# An antibody Fv against a DUF2087 protein from Gemella

The target was a DUF2087 domain-containing protein from Gemella, or possibly one domain of it. The site combined a helix face, the loop after it and the acidic C-terminal region.

Target sequence: MEEIKVKYFKEGKLMTIPKKEKNKISVLQLVLQMLKEKSLEFTEKELNEAIKEIYPDYSLIRRYLVDYKFLERDNYGKMYKIVGEKDE

Starting Fv: VH: QVQLVQSGAEVKKPGASVKVSCKASGYTFTDHTMNWVRQAPRQGLEWMGMISPLLKFTRYAQKFKDRVTMTRDTSTSTVYMELSSLRSEDTAVYYCARMTLLRGSGVYLKYWGQGTLVTVSS VL: DIVMTQTPLSLSVTPGQPASISCRSSESLLSSGGNSFLYWYLHKPGQPPQLLIYLASNRASGVPDRFSGSGSGTDFTLKISRVEAEDVGVYYCMQGKTARLTFGGGTKVEIK

Backbone model:
Amino acid sequence: MEEIKVKYFKEGKLMTIPKKEKNKISVLQLVLQMLKEKSLEFTEKELNEAIKEIYPDYSLIRRYLVDYKFLERDNYGKMYKIVGEKDE
Amino acid sequence: QVQLVQSGAEVKKPGASVKVSCKASGYTFTDHTMNWVRQAPRQGLEWMGMISPLLKFTRYAQKFKDRVTMTRDTSTSTVYMELSSLRSEDTAVYYCARMTLLRGSGVYLKYWGQGTLVTVSS
Amino acid sequence: DIVMTQTPLSLSVTPGQPASISCRSSESLLSSGGNSFLYWYLHKPGQPPQLLIYLASNRASGVPDRFSGSGSGTDFTLKISRVEAEDVGVYYCMQGKTARLTFGGGTKVEIK
């Protein structure tokens, strides 16, 4: 955590996306924690605005968060929800 | 089964610090955020902050942000809450509580430690 | 942070009579799925807080059916249809819309 924050973040902003998979996952997990502070669900507009405060290419980060299963998108209205734990 | 076991009661003088531990078992420690909540006689329940153990991600309530530090030791599955510059109004029972986040259910606290009484007296 | 306002501060109830506790949030707790991220806890002396109601209206496992929650958005109510001696304690509402949890100020329920 400390190494990831120091290496990739400055003043709450992500400076670069790591190339190595392990480090990329850690950065995305930190971004997810920042998002949880704001809400557990977002419209696409709300999500884009929240991510833009962290990193300029918000559509790339949004895609990563969905692809790595940190967020789910519903079929109807582009609502994004943080993936929770399953029952049991 | 999920179990949270906290350190014993403490008596402190004003201006001192206290560090309360919470040892977790019965689940994968790094998968779940741990919260600290206190109950003071006159203040009721107050959320103090949280720590996500995997990346040591922390957030603190505004009231405590300048005095509280939360840490963890993944080798012992233990989280710690340290509160500094203690005052008499910090006399309270301090609880650790594991965050539960189910899809569509929001965030809530299902699993609690037994509580740690911290008494601040001159 | 989301402010949770709870009334009354205390209730003194004759055994067998109903009780009602109100909770209001400074912003809507409504989810996209129609549920509200609102929870009720009972804190009895010497025990950790006990979850009674989740998502505004669902009883937690083992909670008697005399407890019911209602409301949506910003206004919520916990009702106890017939107060029993074991119901004594302090009741709190809590919001779980964000990971920055906040509690109501509490309602002390006593038997008179």
């Amino acid at each position: 955590m400390e190494e990831i924050k120091v290496k990739y973040f400055k003043e709450g902003k992500l400076m670069t996306i790591p190339k190595k998979e392990k480090n990329k996952i850690s950065v995305l997990q930190l971004v997810l924690q920042m998002l949880k502070e704001k809400s557990l669900e977002f419209t696409e507009k709300e999500l884009n605005e929240a991510i833009k405060e962290i990193y300029p290419d918000y559509s790339l980060i949004r895609r990563y968060l969905v692809d790595y299963k940190f967020l789910e998108r519903d079929n109807y209205g582009k609502m994004y929800k943080i993936v929770g734990e399953k029952d049991e | 089964q999920v179990q949270l076991v906290q350190s014993g009661a403490e008596v402190k003088k004003p201006g001192a610090s206290v560090k309360v531990s919470c040892k977790a078992s019965g689940y994968t420690f790094t998968d779940h955020t741990m919260n600290w909540v206190r109950q003071a006689p006159r203040q009721g329940l107050e959320w103090m902050g949280m720590i996500s153990p995997l990346l040591k991600f922390t957030r603190y309530a505004q009231k405590f942000k300048d005095r509280v530090t939360m840490t963890r030791d993944t080798s012992t599955s233990t989280v710690y809450m340290e509160l500094s510059s203690l005052r008499s109004e910090d006399t309270a029972v301090y609880y650790c509580a594991r965050m539960t986040l189910l899809r569509g259910s929001g965030v809530y606290l299902k699993y609690w430690g037994q509580g740690t009484l911290v008494t601040v007296s001159s | 942070d989301i402010v949770m306002t709870q009334t009354p501060l205390s209730l003194s109830v004759t055994p067998g009579q109903p009780a009602s506790i109100s909770c209001r949030s400074s912003e809507s707790l409504l989810s996209s799925g129609g549920n509200s991220f609102l929870y009720w806890y009972l804190h009895k002396p010497g025990q950790p807080p006990q979850l009674l109601i989740y998502l505004a209206s669902n009883r937690a496992s083992g909670v008697p059916d005399r407890f019911s929650g209602s409301g949506s958005g910003t206004d919520f109510t916990l009702k106890i249809s017939r107060v029993e001696a074991e119901d004594v304690g302090v009741y709190y509402c809590m919001q779980g819309k964000t990971a920055r949890l906040t509690f109501g100020g509490g309602t002390k329920v006593e038997i008179k």

All structures were computed, and changes in binding were judged from those predictions, never measured at the bench. H: and L: mark the antibody's heavy and light chains, and residues without a prefix belong to the target. Numbering is sequential along each chain. Each variant was compared with the reference, the best design up to that point.

## The helix face and the C-terminal loop

With isoleucine in place of L:Thr98, predicted affinity decreased. The threonine, in CDR-L3, had only grazed the target from Lys36 to Ser39, where the helix ends. That polar stretch may be a poor match for a purely hydrophobic side chain, but the variant could not be placed reliably on the target, so its contacts were unknown.

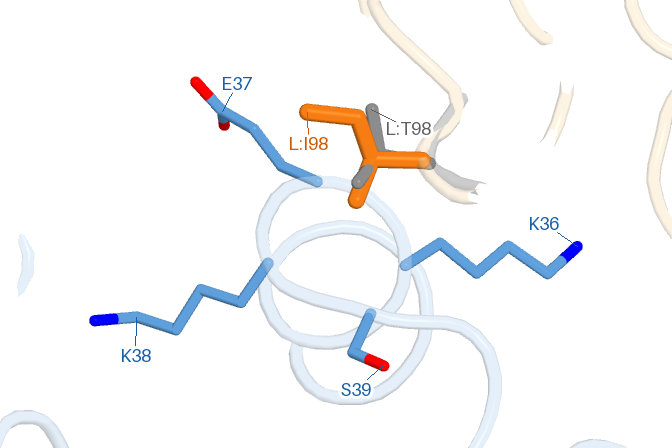
Isoleucine (orange) in place of L:Thr98 (gray), overlaid on the reference pose, with target Lys36 to Ser39 in blue. The close-ups each come from a single predicted structure, whose polar contacts are dashed; the text follows the consensus of the predictions, so the two can differ.

Tyrosine in place of H:Leu102 left predicted binding about the same. The CDR-H3 leucine had rested against Glu85, whereas tyrosine lay against Asp87 and hydrogen-bonded to it. Trading one contact in this loop for another apparently gained little, and leucine stayed.

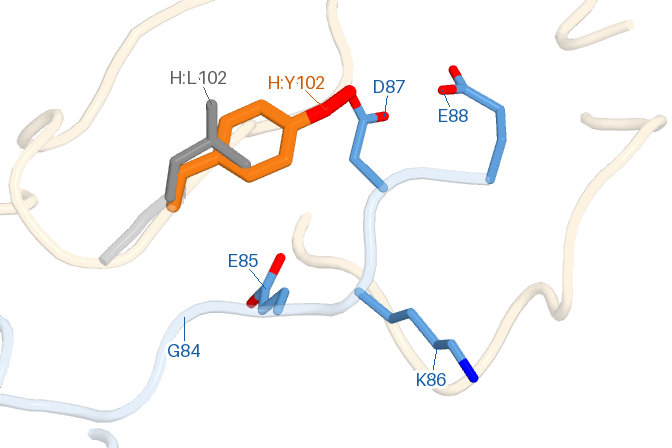
Tyrosine in place of H:Leu102, beside target Gly84 to Glu88.

A variant with valine in place of H:Phe57 and aspartate in place of L:Thr98 was expected to be a weaker binder. The phenylalanine, in CDR-H2, had covered Leu30 and Gln33 on the helix. Valine offers less surface, and aspartate might be repelled by Glu37, but no dependable pose emerged and the two effects could not be separated.

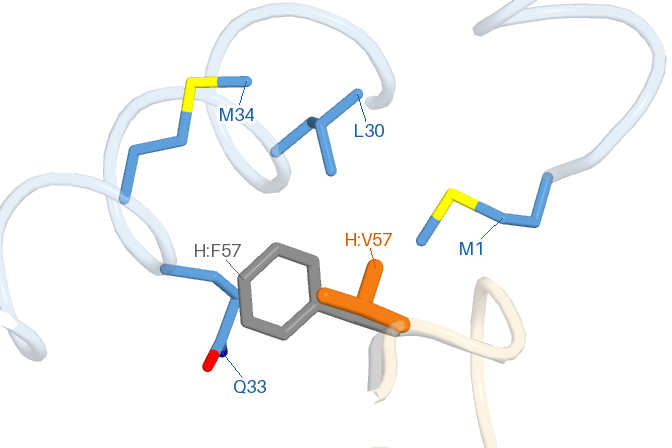
Valine in place of H:Phe57, overlaid on the reference pose near target Leu30, Gln33 and Met34.

Valine in place of H:Leu101, together with aspartate in place of L:Ser31, was predicted to impair binding. The leucine had packed against Leu40 while its backbone hydrogen-bonded to that of Glu85, and the serine had just brushed Glu41. Poorer packing or repulsion between carboxylates could have been responsible, though the variant's placement was too uncertain to tell.

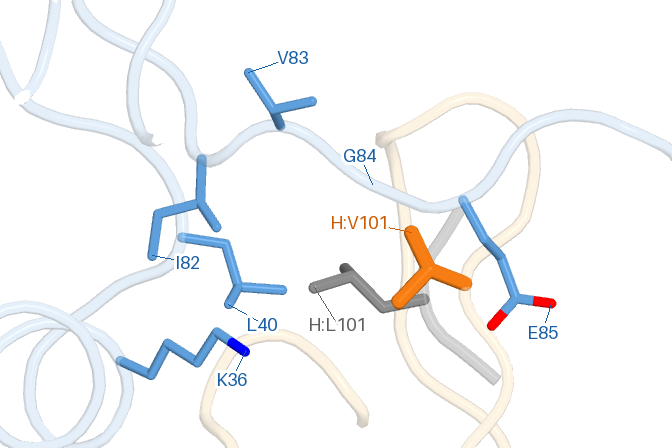
Valine in place of H:Leu101, overlaid on the reference pose near target Lys36, Leu40 and Ile82 to Glu85.

Predicted affinity held steady with isoleucine in place of H:Leu102. Like tyrosine, it leaned on Asp87 instead of Glu85, suggesting that this position tolerated different bulky shapes. The starting design remained the reference.

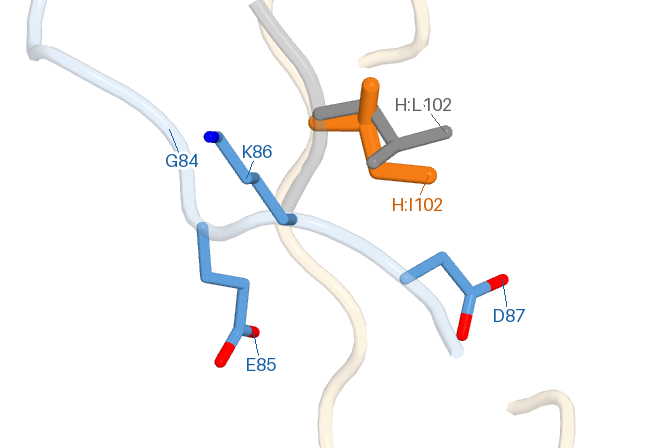
Isoleucine in place of H:Leu102, beside target Gly84 to Asp87.

## The CDR1 loops and the surface around Leu40

With lysine in place of H:His32 and aspartate in place of L:Gly33, predicted affinity increased. The histidine had hydrogen-bonded to Glu85, while the longer, positively charged lysine lay along that residue and formed salt bridges with both Glu85 and Glu88. The glycine had lacked a steady partner, whereas aspartate paired with Lys81. Matching charges plausibly outweighed the loss of packing between H:Leu102 and Glu85, although neither change could be credited alone. Both were carried forward.

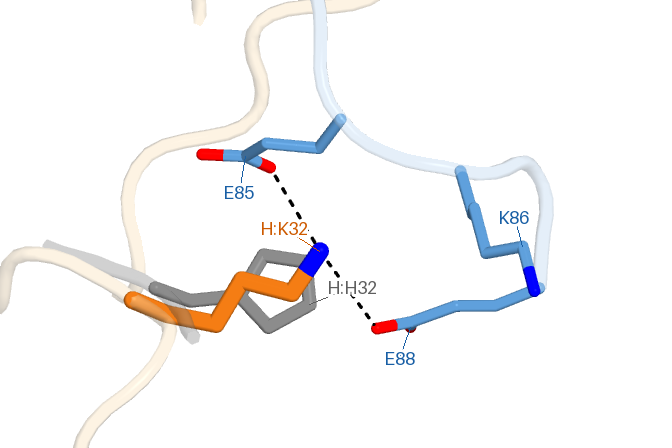
Lysine in place of H:His32, with target Glu85, Lys86 and Glu88.

Phenylalanine in place of H:Val107 was predicted to improve binding. Valine had packed only against Leu40, but the ring also reached Lys36, whose long hydrocarbon stem offers nonpolar surface. Elsewhere, L:Phe37 gained contact with Leu40, and L:Thr98 with Glu37. The larger side chain probably filled this part of the interface more fully, and the variant became the reference.

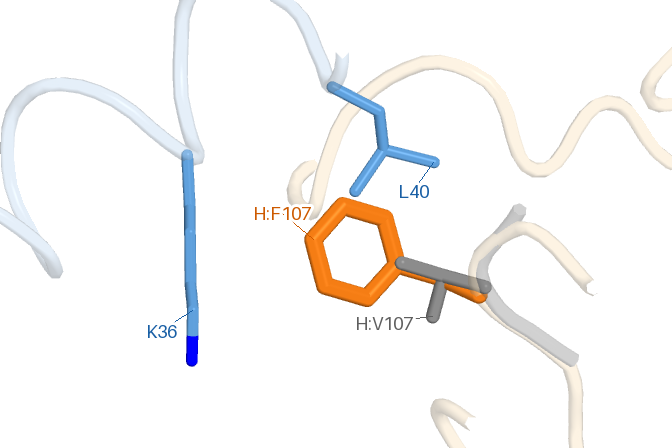
Phenylalanine in place of H:Val107, with target Lys36 and Leu40.

Tryptophan in place of H:Leu101 gave a variant expected to bind more weakly. It kept the Leu40 contact and the backbone bond to Glu85, and added packing against Lys36 and Ile82 through Glu85, while L:Thr98 picked up Lys38. These contacts did not explain the decline, a reminder that touching more residues need not mean fitting better.

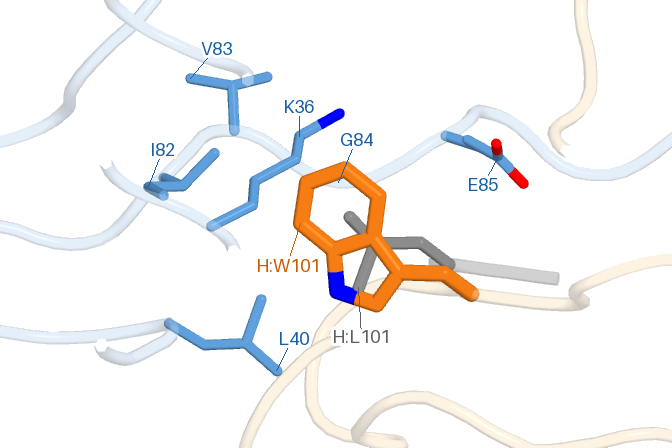
Tryptophan in place of H:Leu101, among target Lys36, Leu40 and Ile82 to Glu85.

Aspartate in place of H:Thr33 increased predicted affinity. Threonine had made no lasting contact, whereas aspartate hydrogen-bonded to Gln33 on the helix. Packing was also gained between H:Phe57 and Leu30 and between H:Leu101 and Gly84. A carboxylate readily accepts a hydrogen bond from a glutamine amide, which may have helped seat the heavy chain. The change was kept in the reference.

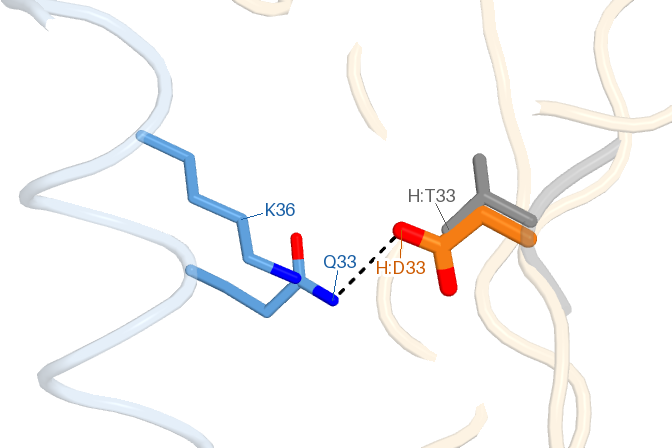
Aspartate in place of H:Thr33, with target Gln33 and Lys36.

## CDR-H2 and the light-chain side

Predicted affinity decreased sharply with lysine in place of H:Phe57. Lysine formed a salt bridge with Glu37 but gave up the ring's packing against Leu30 and Gln33. Although H:Arg72 also paired with Glu2, H:Leu55 lost its contact with Gln29, H:Leu101 with Gly84, and H:Phe107 with Lys36. The new charge pairs seemed a poor substitute for all that packing.

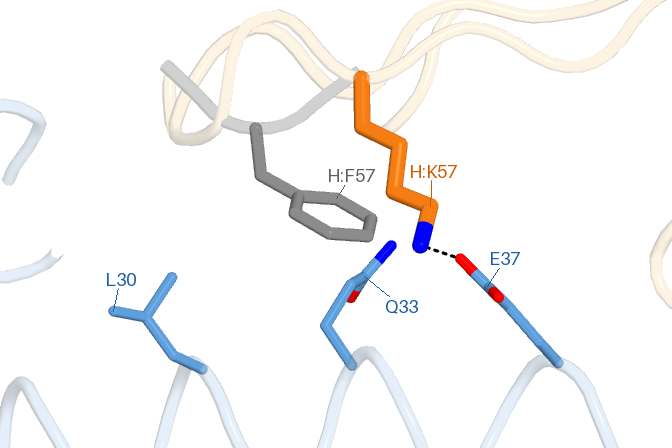
Lysine in place of H:Phe57, with target Leu30, Gln33 and Glu37.

Arginine in place of H:Lys32, combined with tyrosine in place of L:Ser32, made no clear difference to predicted binding. Arginine kept the interactions with Glu85 but not the salt bridge to Glu88. Tyrosine preserved serine's backbone bond to Glu41 and its contact with Met79, while exchanging side-chain hydrogen bonds to Glu41 and Lys81 for packing against Glu41 and a bond to Glu46. L:Ser31 also gained a hydrogen bond to Glu41. Gains and losses may have cancelled, and neither change was kept.

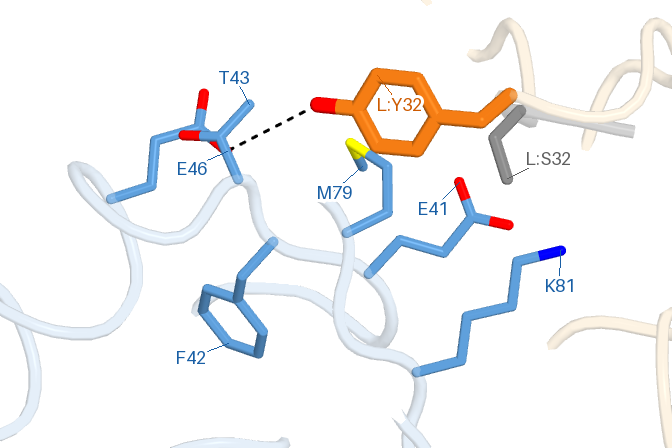
Tyrosine in place of L:Ser32, near target Glu41, Glu46, Met79 and Lys81.

Phenylalanine in place of L:Gly96 was predicted to impair binding severely. Glycine had scarcely reached Leu40, and the ring packed against it, but the heavy chain's contacts shifted. H:Asp33 gained a salt bridge to Lys36, and H:Arg59 traded packing against Glu37 for hydrogen bonds to Gln33. Both the backbone bond from H:Leu101 to Glu85 and the salt bridge from H:Arg103 to Glu72 disappeared. Bulk in this part of CDR-L3 may have pushed the target out of register with CDR-H3.

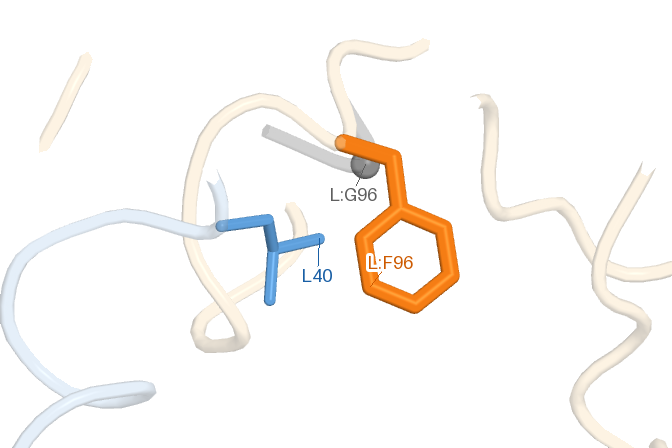
Phenylalanine in place of L:Gly96, beside target Leu40.

With asparagine in place of H:Phe57, the antibody was expected to be a weaker binder. Asparagine still touched Leu30 but no longer covered Gln33, which now hydrogen-bonded to H:Ser52 instead of H:Asp33. In line with the valine and lysine variants, this suggested that the helix face preferred a broad aromatic ring.

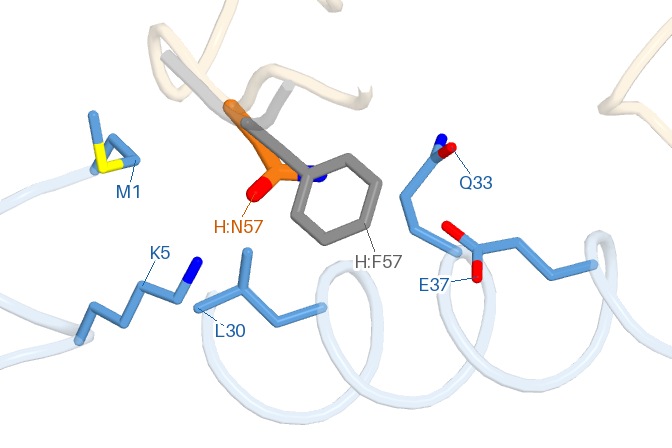
Asparagine in place of H:Phe57, near target Leu30, Gln33 and Glu37.

## The CDR3 loops

Isoleucine in place of H:Leu101 decreased predicted affinity. It kept the Gly84 contact and the backbone pairing with Glu85 but lost Leu40. A further hydrogen bond to Glu85 and a salt bridge from H:Asp33 to Lys36 did not compensate. Isoleucine branches closer to the backbone than leucine, so shape appeared to matter here as well as size.

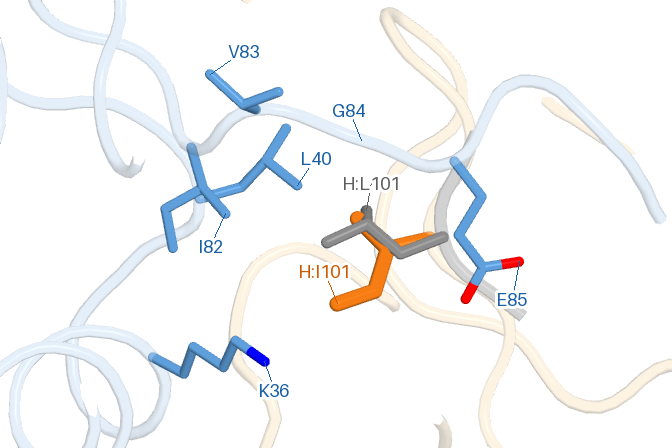
Isoleucine in place of H:Leu101, among target Lys36, Leu40 and Ile82 to Glu85.

Histidine in place of L:Thr98 was predicted to weaken binding. In this reference, threonine nestled against Glu37 and Lys38. Histidine instead hydrogen-bonded to the backbone of Lys38, and neighbouring L:Lys97 lost its backbone bond to Leu40. Taken with the isoleucine and aspartate variants, this hinted that a small, neutral, polar residue suited the end of the helix.

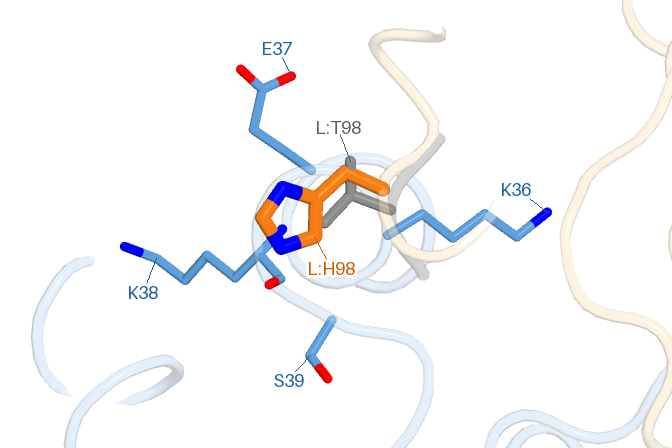
Histidine in place of L:Thr98, beside target Lys36 to Ser39.

## The interface as a whole

The best design carried lysine in place of H:His32, aspartate in place of H:Thr33, phenylalanine in place of H:Val107 and aspartate in place of L:Gly33. It was expected to be a far stronger binder than the starting Fv, although its interface was modelled with only moderate confidence.

Final Fv: VH: QVQLVQSGAEVKKPGASVKVSCKASGYTFTDKDMNWVRQAPRQGLEWMGMISPLLKFTRYAQKFKDRVTMTRDTSTSTVYMELSSLRSEDTAVYYCARMTLLRGSGFYLKYWGQGTLVTVSS VL: DIVMTQTPLSLSVTPGQPASISCRSSESLLSSDGNSFLYWYLHKPGQPPQLLIYLASNRASGVPDRFSGSGSGTDFTLKISRVEAEDVGVYYCMQGKTARLTFGGGTKVEIK

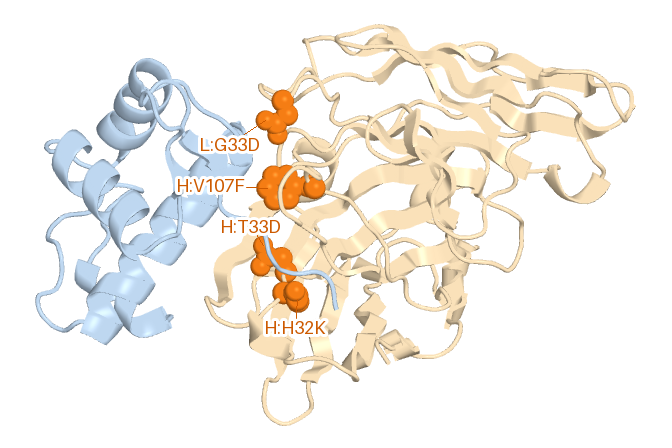
The final complex, with the target in pale blue, the antibody in pale orange and the side chains that differ from the start as orange spheres.

The predictions favored a nonpolar centre with particular shapes: an aromatic ring at H:57 over Leu30 and Gln33, another at H:107 against Lys36 and Leu40, and leucine at H:101 beside Leu40. Around it they favored a hydrogen-bond acceptor at H:33 for Gln33 and, tested as a pair, a positive side chain at H:32 for Glu85 and Glu88 with a negative one at L:33 for Lys81. H:102 accepted leucine, isoleucine or tyrosine.

They disfavored replacing the H:57 ring with a polar or charged side chain, reshaping H:Leu101, and adding bulk at L:Gly96 or L:Thr98, where CDR-L3 lay close enough to bond to the target's backbone. New contacts generally failed to improve predicted binding when they cost the central packing or the backbone bonds to Leu40 and Glu85.